# Shaping a nanobody against an SCP2 domain-containing protein

An aspartate stands out on one helix of this target, a negative charge at the end of a nonpolar strip of leucine and alanines. The target is an SCP2 domain-containing protein from Alphaproteobacteria, and the binder is a nanobody.

Target sequence: MGDAHAHAGAAAFEGRMDISGSGFWDLLVAAAADDADLCGKAAHARACAFAVRIDDAQHLLEFHRGVLARLEGKDLTGIRFSISGPRSEWEKVITGAIPYARAINVFHGRLRVEGDALSVLWMTPALWQLWRVSARLVGGIGHG

Starting nanobody: EVQLVESGGGLVQAGGSLRLSCVASGIGILSKIMAWYRQPPGNERDWVATILRDLTAYADSVKGRFTVSRDNAKNTLYLQMNSLEPEDTATYYCWDYNADIWGQGTLVTVSS

The predicted pose of the binder on its target:
């Protein structure tokens, strides 16, 4: 019964932000920079660049002095860790449907965290808040 | 309380342009983060564009064709839509991030 919408180019009209696209990540970074709770949690972290990989798409991010920023096309040798996995798992995290900790669980989660373990540990509180910000951003669709 | 009212929709031929407005009324002030969404007939709402102060972000499907802007003195958010395609047909809504409120929507119909 939904066949007409599948025929009408569903990718352009999926009902929410394309979390693989740069537009979503630009918005998330901007919202995070204005989130006082996230900035406070990140203030204790060293400058840390990391990658978010959603299927074949990659977004490079850096916390610097507690503020999240997009790394705009620059090649940085300072990438400390990456979080990689399928779009379906990322959608659950980004929308708040499952906790981030569940998604990165080595036995049950489908996101893989690779890289400097200490950097990951120090960034975890900021990452948790980041996904709460993302859930608010995308929750404007169907939020009730 | 903040109320949001969209206007500027209508019927336009493919390749045409429209400018949508979203006015905040009452004693409300547009929040730092404002967005446009659209709902094609029979579908869920899709994100279109967001503005945070001077920073803007766009869905890939509209990038280069649509421009979001705001006039804080008038409590008004704008969406300039150029090079419209039939796939842009939808009801367009503005959304206030902090208040989590939506306008009533304005219909845009793009014909071949």
């Amino acid at each position: 019964m939904g066949d007409a919408h599948a025929h009408a180019g569903a990718a352009a009209f999926e009902g929410r932000m394309d979390i693989s696209g740069s537009g979503f990540w630009d918005l998330l970074v901007a919202a995070a920079a204005d989130d006082a709770d996230l900035c406070g949690k990140a203030a204790h972290a060293r400058a840390c660049a990391f990658a978010v990989r959603i299927d074949d798409a990659q977004h490079l991010l850096e916390f610097h002095r507690g503020v999240l920023a997009r790394l705009e096309g620059k090649d940085l040798t300072g990438i400390r860790f990456s979080i990689s996995g399928p779009r379906s798992e990322w959608e659950k995290v980004i929308t708040g449907a499952i906790p981030y900790a569940r998604a990165i669980n080595v036995f049950h989660g489908r996101l893989r965290v690779e890289g400097d373990a200490l950097s990951v540990l120090w960034m975890t509180p900021a990452l948790w808040q980041l996904w709460r910000v993302s859930a608010r951003l995308v929750g404007g669709i169907g939020h009730g | 309380e903040v109320q949001l009212v969209e206007s500027g929709g209508g019927l336009v031929q493919a390749g045409g342009s429209l400018r949508l407005s979203c006015v905040a009324s009452g004693i409300g002030i547009l929040s730092k983060i404002m967005a446009w969404y659209r709902q094609p007939p029979g579908n869920e709402r899709d994100w279109v564009a967001t503005i945070l102060r001077d920073l803007t972000a766009y869905a890939d499907s509209v990038k280069g064709r649509f421009t979001v802007s705001r006039d804080n003195a008038k409590n008004t958010l704008y969406l300039q839509m150029n090079s419209l395609e039939p796939e842009d047909t939808a009801t367009y809504y503005c959304w206030d991030y902090n208040a989590d409120i939506w306008g009533q929507g304005t219909l845009v119909t793009v014909s071949s």

All structures and outcomes here are computed predictions, and none has been checked by experiment. Residues are numbered sequentially along each chain, not by an antibody scheme.

The aspartate is target D34, which forms a salt bridge with binder R53. Binder I33, T50, L52 and A57 cover the strip of target L27, A30 and A31, while CDR3 and the framework meet segments near the target's two ends. Each variant mutates the baseline, meaning the best design so far, and is compared with it.

## 1. L52R

With L52R, in CDR2, predicted affinity falls. The leucine rests against target A30, whereas the arginine variant cannot be placed reliably. A long, charged side chain is probably a poor partner for alanine's methyl group.

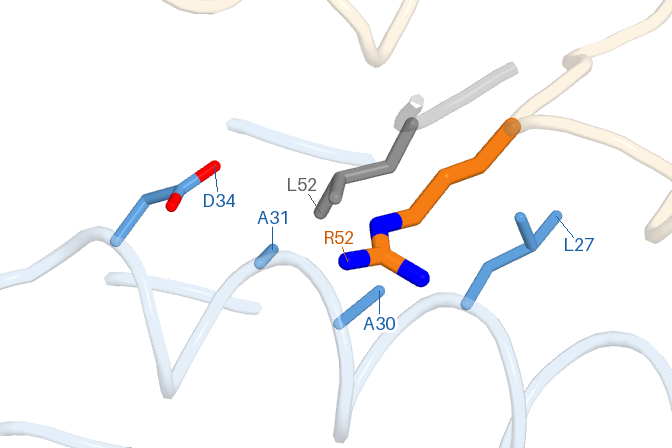
L52R near target L27, A30, A31 and D34, with the old side chain gray, the new one orange and target residues blue. Throughout, dashed lines are the polar contacts of just the one model drawn; the discussion ignores those that don't recur across predictions.

## 2. A57G

The CDR2 mutation A57G weakens the modelled interaction. Alanine touches target L27, and with glycine the binding geometry becomes uncertain. Glycine removes a methyl group and loosens the backbone, and either change could be responsible.

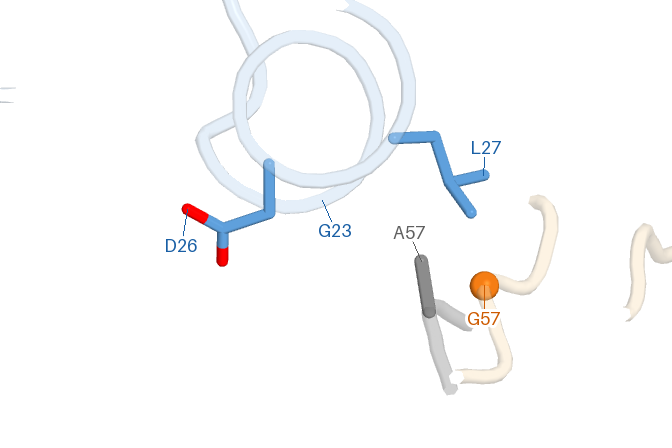
A57G with target G23, D26 and L27.

## 3. R53M

Computed binding goes down with R53M. This CDR2 arginine pairs with target D34, and no dependable pose emerges for its replacement. Methionine is also long and flexible, but it cannot donate a hydrogen bond to the carboxylate, which likely explains the loss.

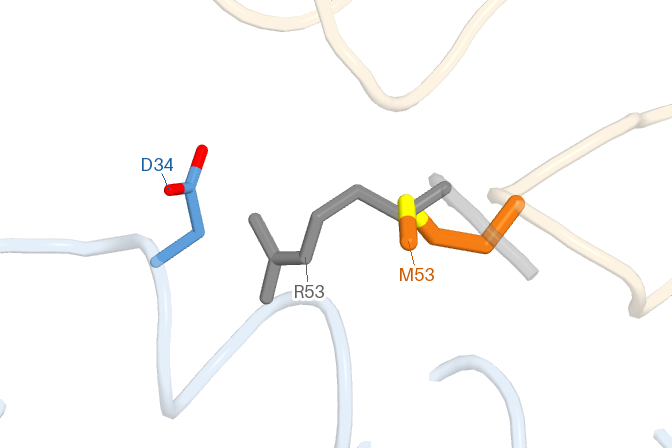
R53M beside target D34.

## 4. I33F

I33F, in CDR1, raises predicted affinity and becomes the baseline. Isoleucine lies against target A31, while phenylalanine meets target L137 in a shifted pose. Binder Y37 gains contact with target F13, and binder R45 and W47 form backbone-to-backbone hydrogen bonds with target R16. Binder D46 gives up target F13 and G15.

The benefit may come from an aromatic ring meeting a leucine, from the new backbone pairing, or from both. A single mutation can rearrange contacts well beyond its own position.

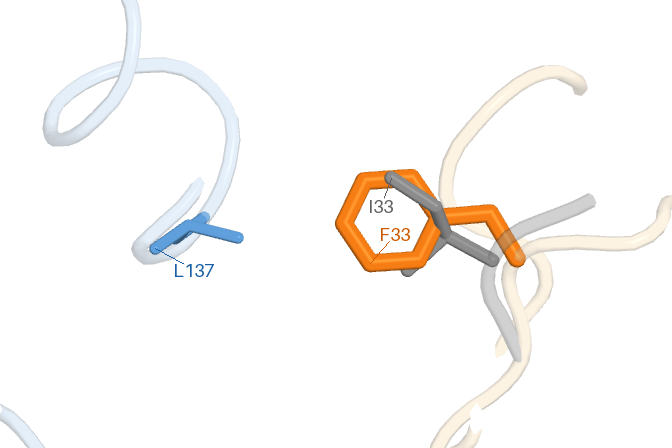
I33F with target L137, the old binder laid onto the new pose.

## 5. D100G

The modelled interaction gets stronger with D100G, in CDR3, and the mutation is carried forward. In the shifted baseline, the aspartate has no consistent partner. Glycine only grazes target A11, while binder W102 gains contact with target G15. Since glycine adds so little, the gain plausibly comes from removing an unpaired charge.

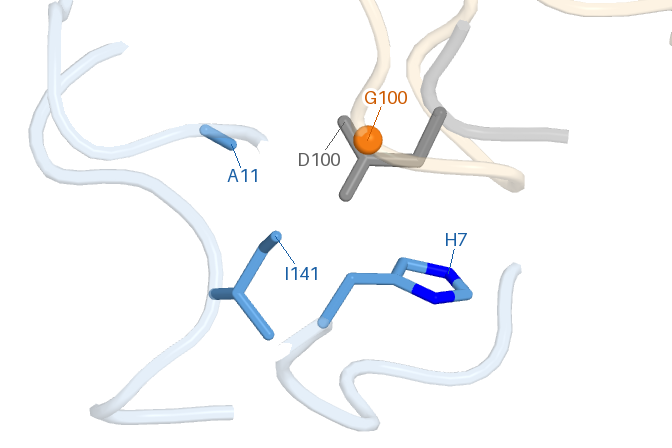
D100G with target H7, A11 and I141.

## 6. R53D

Predicted affinity falls sharply with R53D. The baseline's salt bridge to target D34 is no longer possible, and the variant has no trustworthy pose. Two carboxylates would face each other here, so repulsion may add to the cost of losing the bridge.

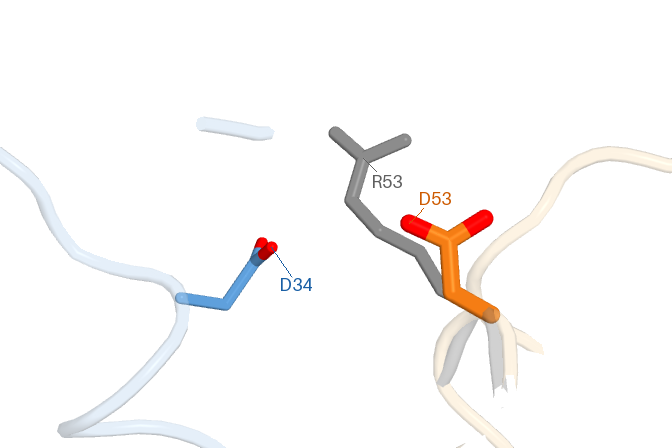
R53D with target D34, the variant laid onto the earlier design's pose.

## 7. L55W

L55W, in CDR2, sends computed binding far down. Leucine sits against target A30, but the tryptophan variant's placement is unresolved. Its broad, rigid rings may be too bulky to lie beside the helix.

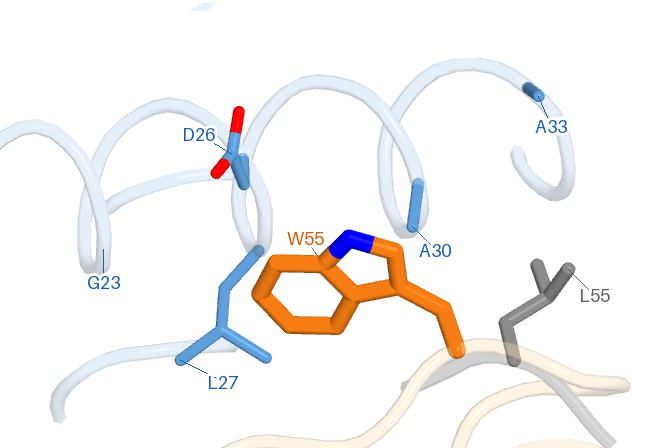
L55W with target G23, D26, L27, A30 and A33.

## 8. L52Y

With L52Y, the modelled interaction gets much weaker. In this baseline the leucine lies against target D34. Tyrosine could in principle donate a hydrogen bond there, but no reliable structure supports one. The position may simply lack room for the ring and its hydroxyl.

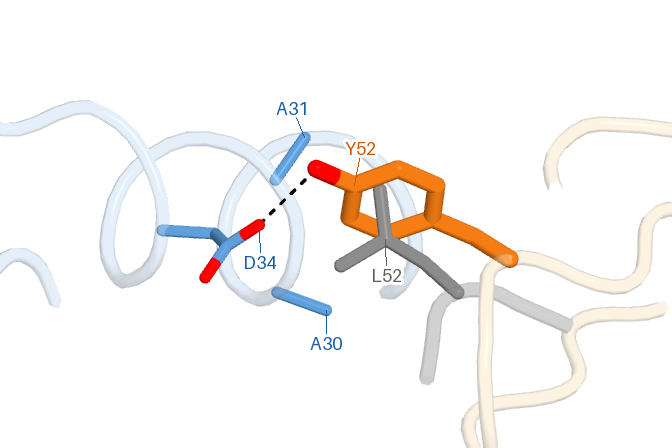
L52Y with target A30, A31 and D34.

## 9. G100L

G100L leaves predicted affinity about the same, so glycine stays. A faint contact with target A11 gives way to a faint one with target I141, and binder F33 trades target L137 for D34. That such different neutral residues fare alike supports the idea that losing the aspartate is what helps here.

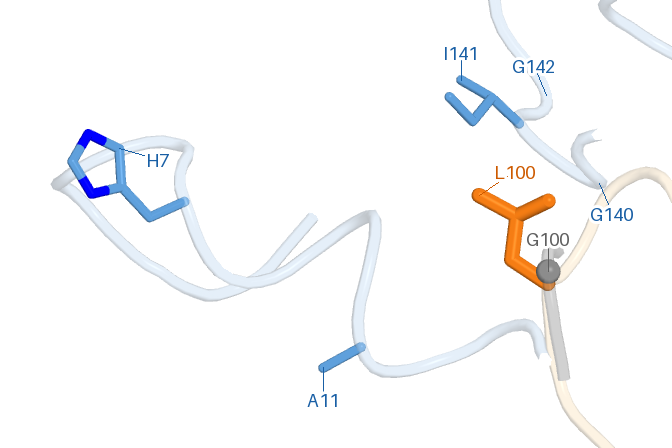
G100L with target H7, A11, G140, I141 and G142.

## 10. L52F

L52F lowers computed binding. Phenylalanine keeps the leucine's contact with target D34 and adds target A31, so the contacts alone do not explain the decline. Together with the tyrosine result, it suggests that a flat ring fits this spot less well than a branched aliphatic chain.

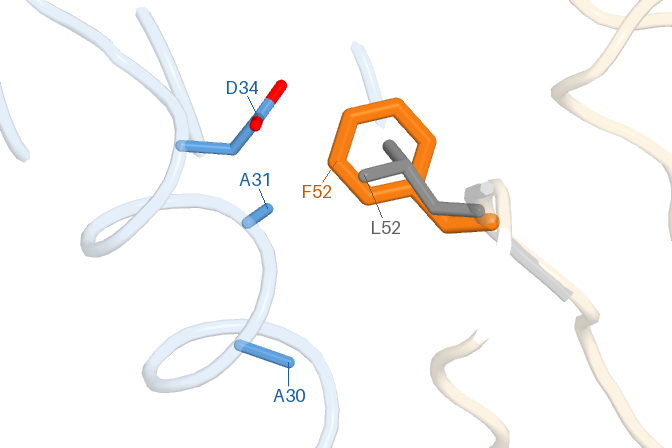
L52F with target A30, A31 and D34.

## 11. N98Y

Predicted affinity rises with N98Y, and this CDR3 mutation joins the baseline. By now the asparagine has no stable contact. Tyrosine forms a hydrogen bond with target D34, lies against target H143 and pairs with that histidine backbone to backbone.

Elsewhere, binder R45 gains a salt bridge with target E14, and binder W95 and Y97 settle against target G140, although binder W102 leaves target G15. Tyrosine's reach and polar tip seem to let it link the helix with the target's C-terminal tail.

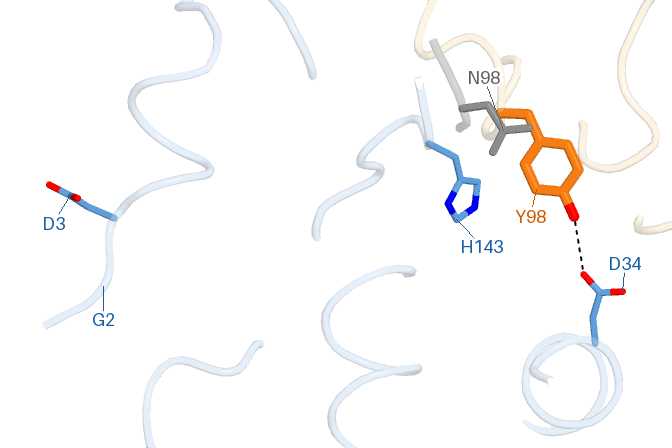
N98Y with target G2, D3, D34 and H143.

## 12. T50I

T50I, in CDR2, greatly weakens the modelled interaction. Threonine contacts target L27, and the isoleucine variant cannot be positioned with confidence. Although isoleucine looks like a natural partner for leucine, its extra bulk may crowd the site, or the threonine hydroxyl may support the nanobody's own structure.

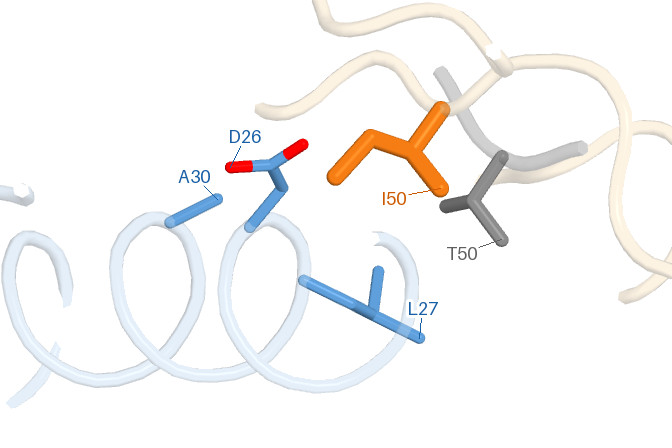
T50I with target D26, L27 and A30.

## 13. Y98D

Computed binding drops with Y98D. The tyrosine's contacts with target D34 and H143 vanish, and aspartate merely brushes target R136. Binder W95 and Y97 also lose target G140, while binder W102 regains target G15. This undoes much of the earlier gain in contact, suggesting that a short polar side chain cannot span the gap.

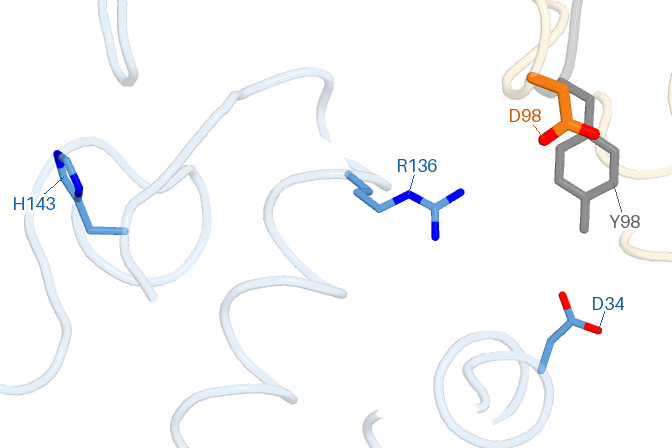
Y98D with target D34, R136 and H143.

## 14. R53H

With R53H, predicted affinity holds roughly steady, and the baseline keeps arginine. The salt bridge to target D34 becomes a hydrogen bond. Binder F33 loses target L137, and binder Y98 loses its backbone bond to target H143. Set beside methionine and aspartate, histidine suggests that a hydrogen-bond donor can satisfy D34 without a full positive charge.

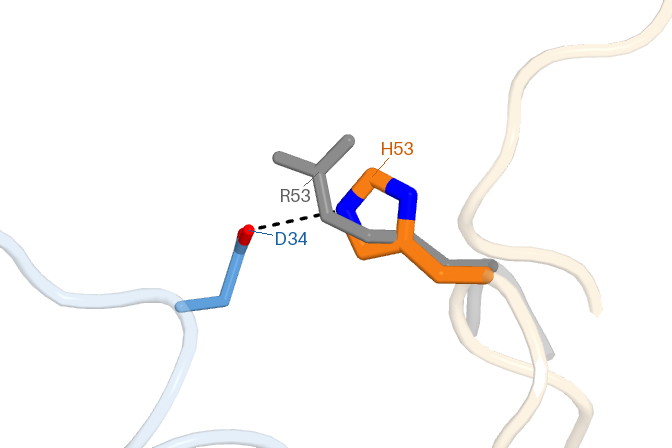
R53H beside target D34.

## 15. L52S

L52S brings a large fall in computed binding. Leucine here touches target A30 and D34, while the serine variant finds no convincing placement. Serine is probably too small and polar to cover that surface. Larger, smaller and charged replacements have thus all fared worse than leucine.

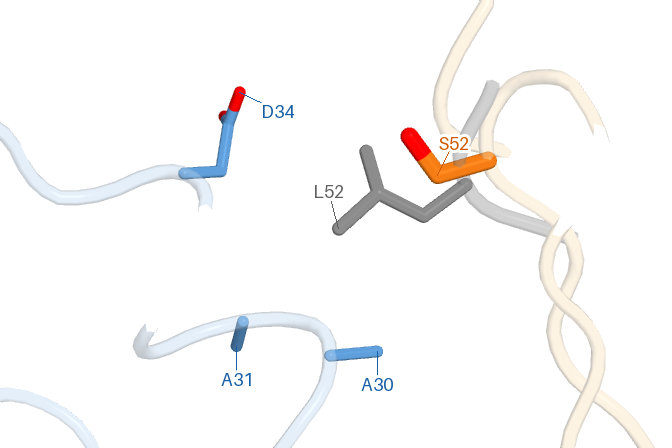
L52S with target A30, A31 and D34, the variant laid onto the earlier design's pose.

## 16. L55K

L55K strengthens the modelled interaction and is kept. Lysine lies against target A30, as leucine does. Binder L52 gains target A31, and binder F33 and Y98 gain target G142, though Y98 loses its backbone bond to target H143.

A slim, flexible chain may fit where tryptophan does not. Its charge could also suit this acidic helix, but no salt bridge from the lysine appears, so the cause remains uncertain.

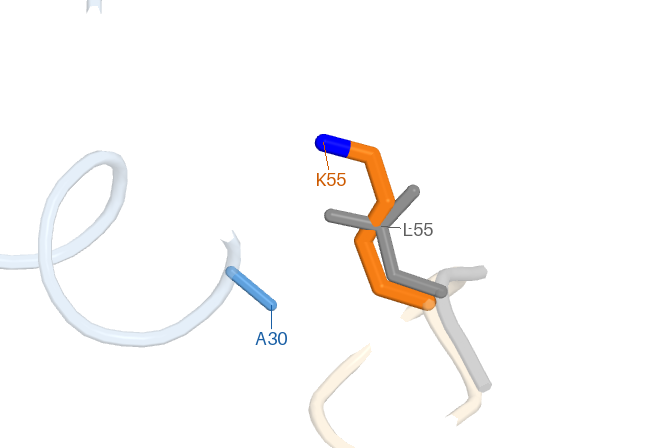
L55K beside target A30.

## 17. Y58N

Computed binding is essentially unchanged by Y58N, in CDR2, so tyrosine remains. Both residues only skim target G23, which suggests that this side chain contributes little to the interface.

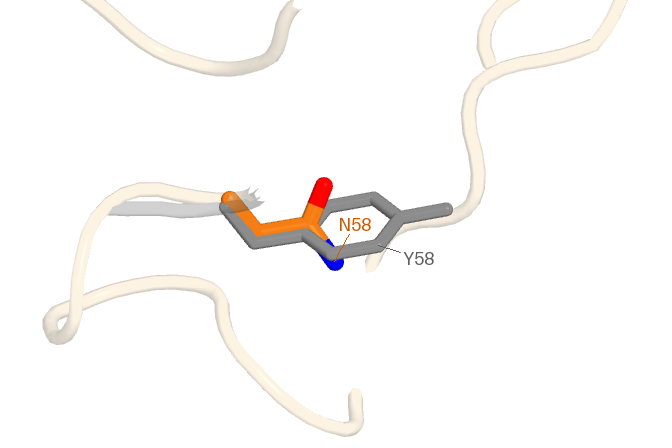
Y58N, with no target residue close enough to be drawn.

## What this target wants from a binder

The best design combines I33F, L55K, N98Y and D100G. Its predicted affinity is far above that of the start, and its interface is modelled with confidence.

Final nanobody: EVQLVESGGGLVQAGGSLRLSCVASGIGILSKFMAWYRQPPGNERDWVATILRDKTAYADSVKGRFTVSRDNAKNTLYLQMNSLEPEDTATYYCWDYYAGIWGQGTLVTVSS

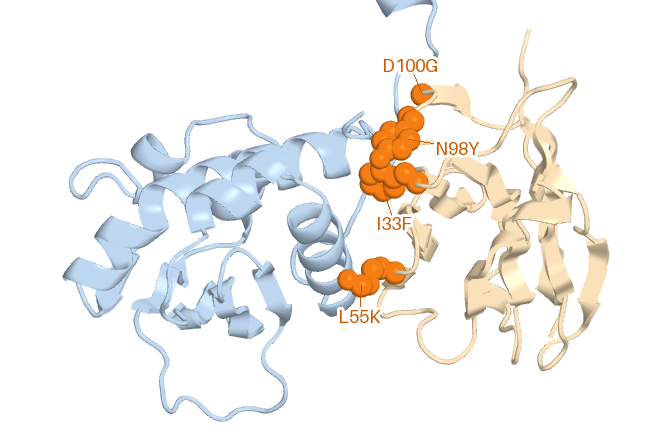
The whole final complex, with the target pale blue, the binder pale orange and side chains that differ from the start as orange spheres.

Along the helix carrying target L27, A30 and A31, the predictions favor closely fitted CDR2 side chains: threonine at binder position 50, leucine at 52, flexible lysine at 55 and alanine at 57. Target D34 is best served by a hydrogen-bond donor at binder position 53, either arginine or histidine.

Toward the target's C-terminus, from L137 to G144, they favor aromatic residues at binder positions 33 and 98, alongside binder W95 and Y97. Position 100 does better uncharged, and 58 accepts tyrosine or asparagine. The framework also carries part of the modelled interface, though no mutation tests it: binder W47 covers target M17, G23, F24 and L27, and binder E44, R45 and K63 form salt bridges with target R16, E14 and D26, respectively.

In the binder, the predictions argue against rings, arginine or serine at 52, isoleucine at 50, tryptophan at 55 and glycine at 57. They also disfavor methionine at 53, and aspartate at 53, 98 or 100.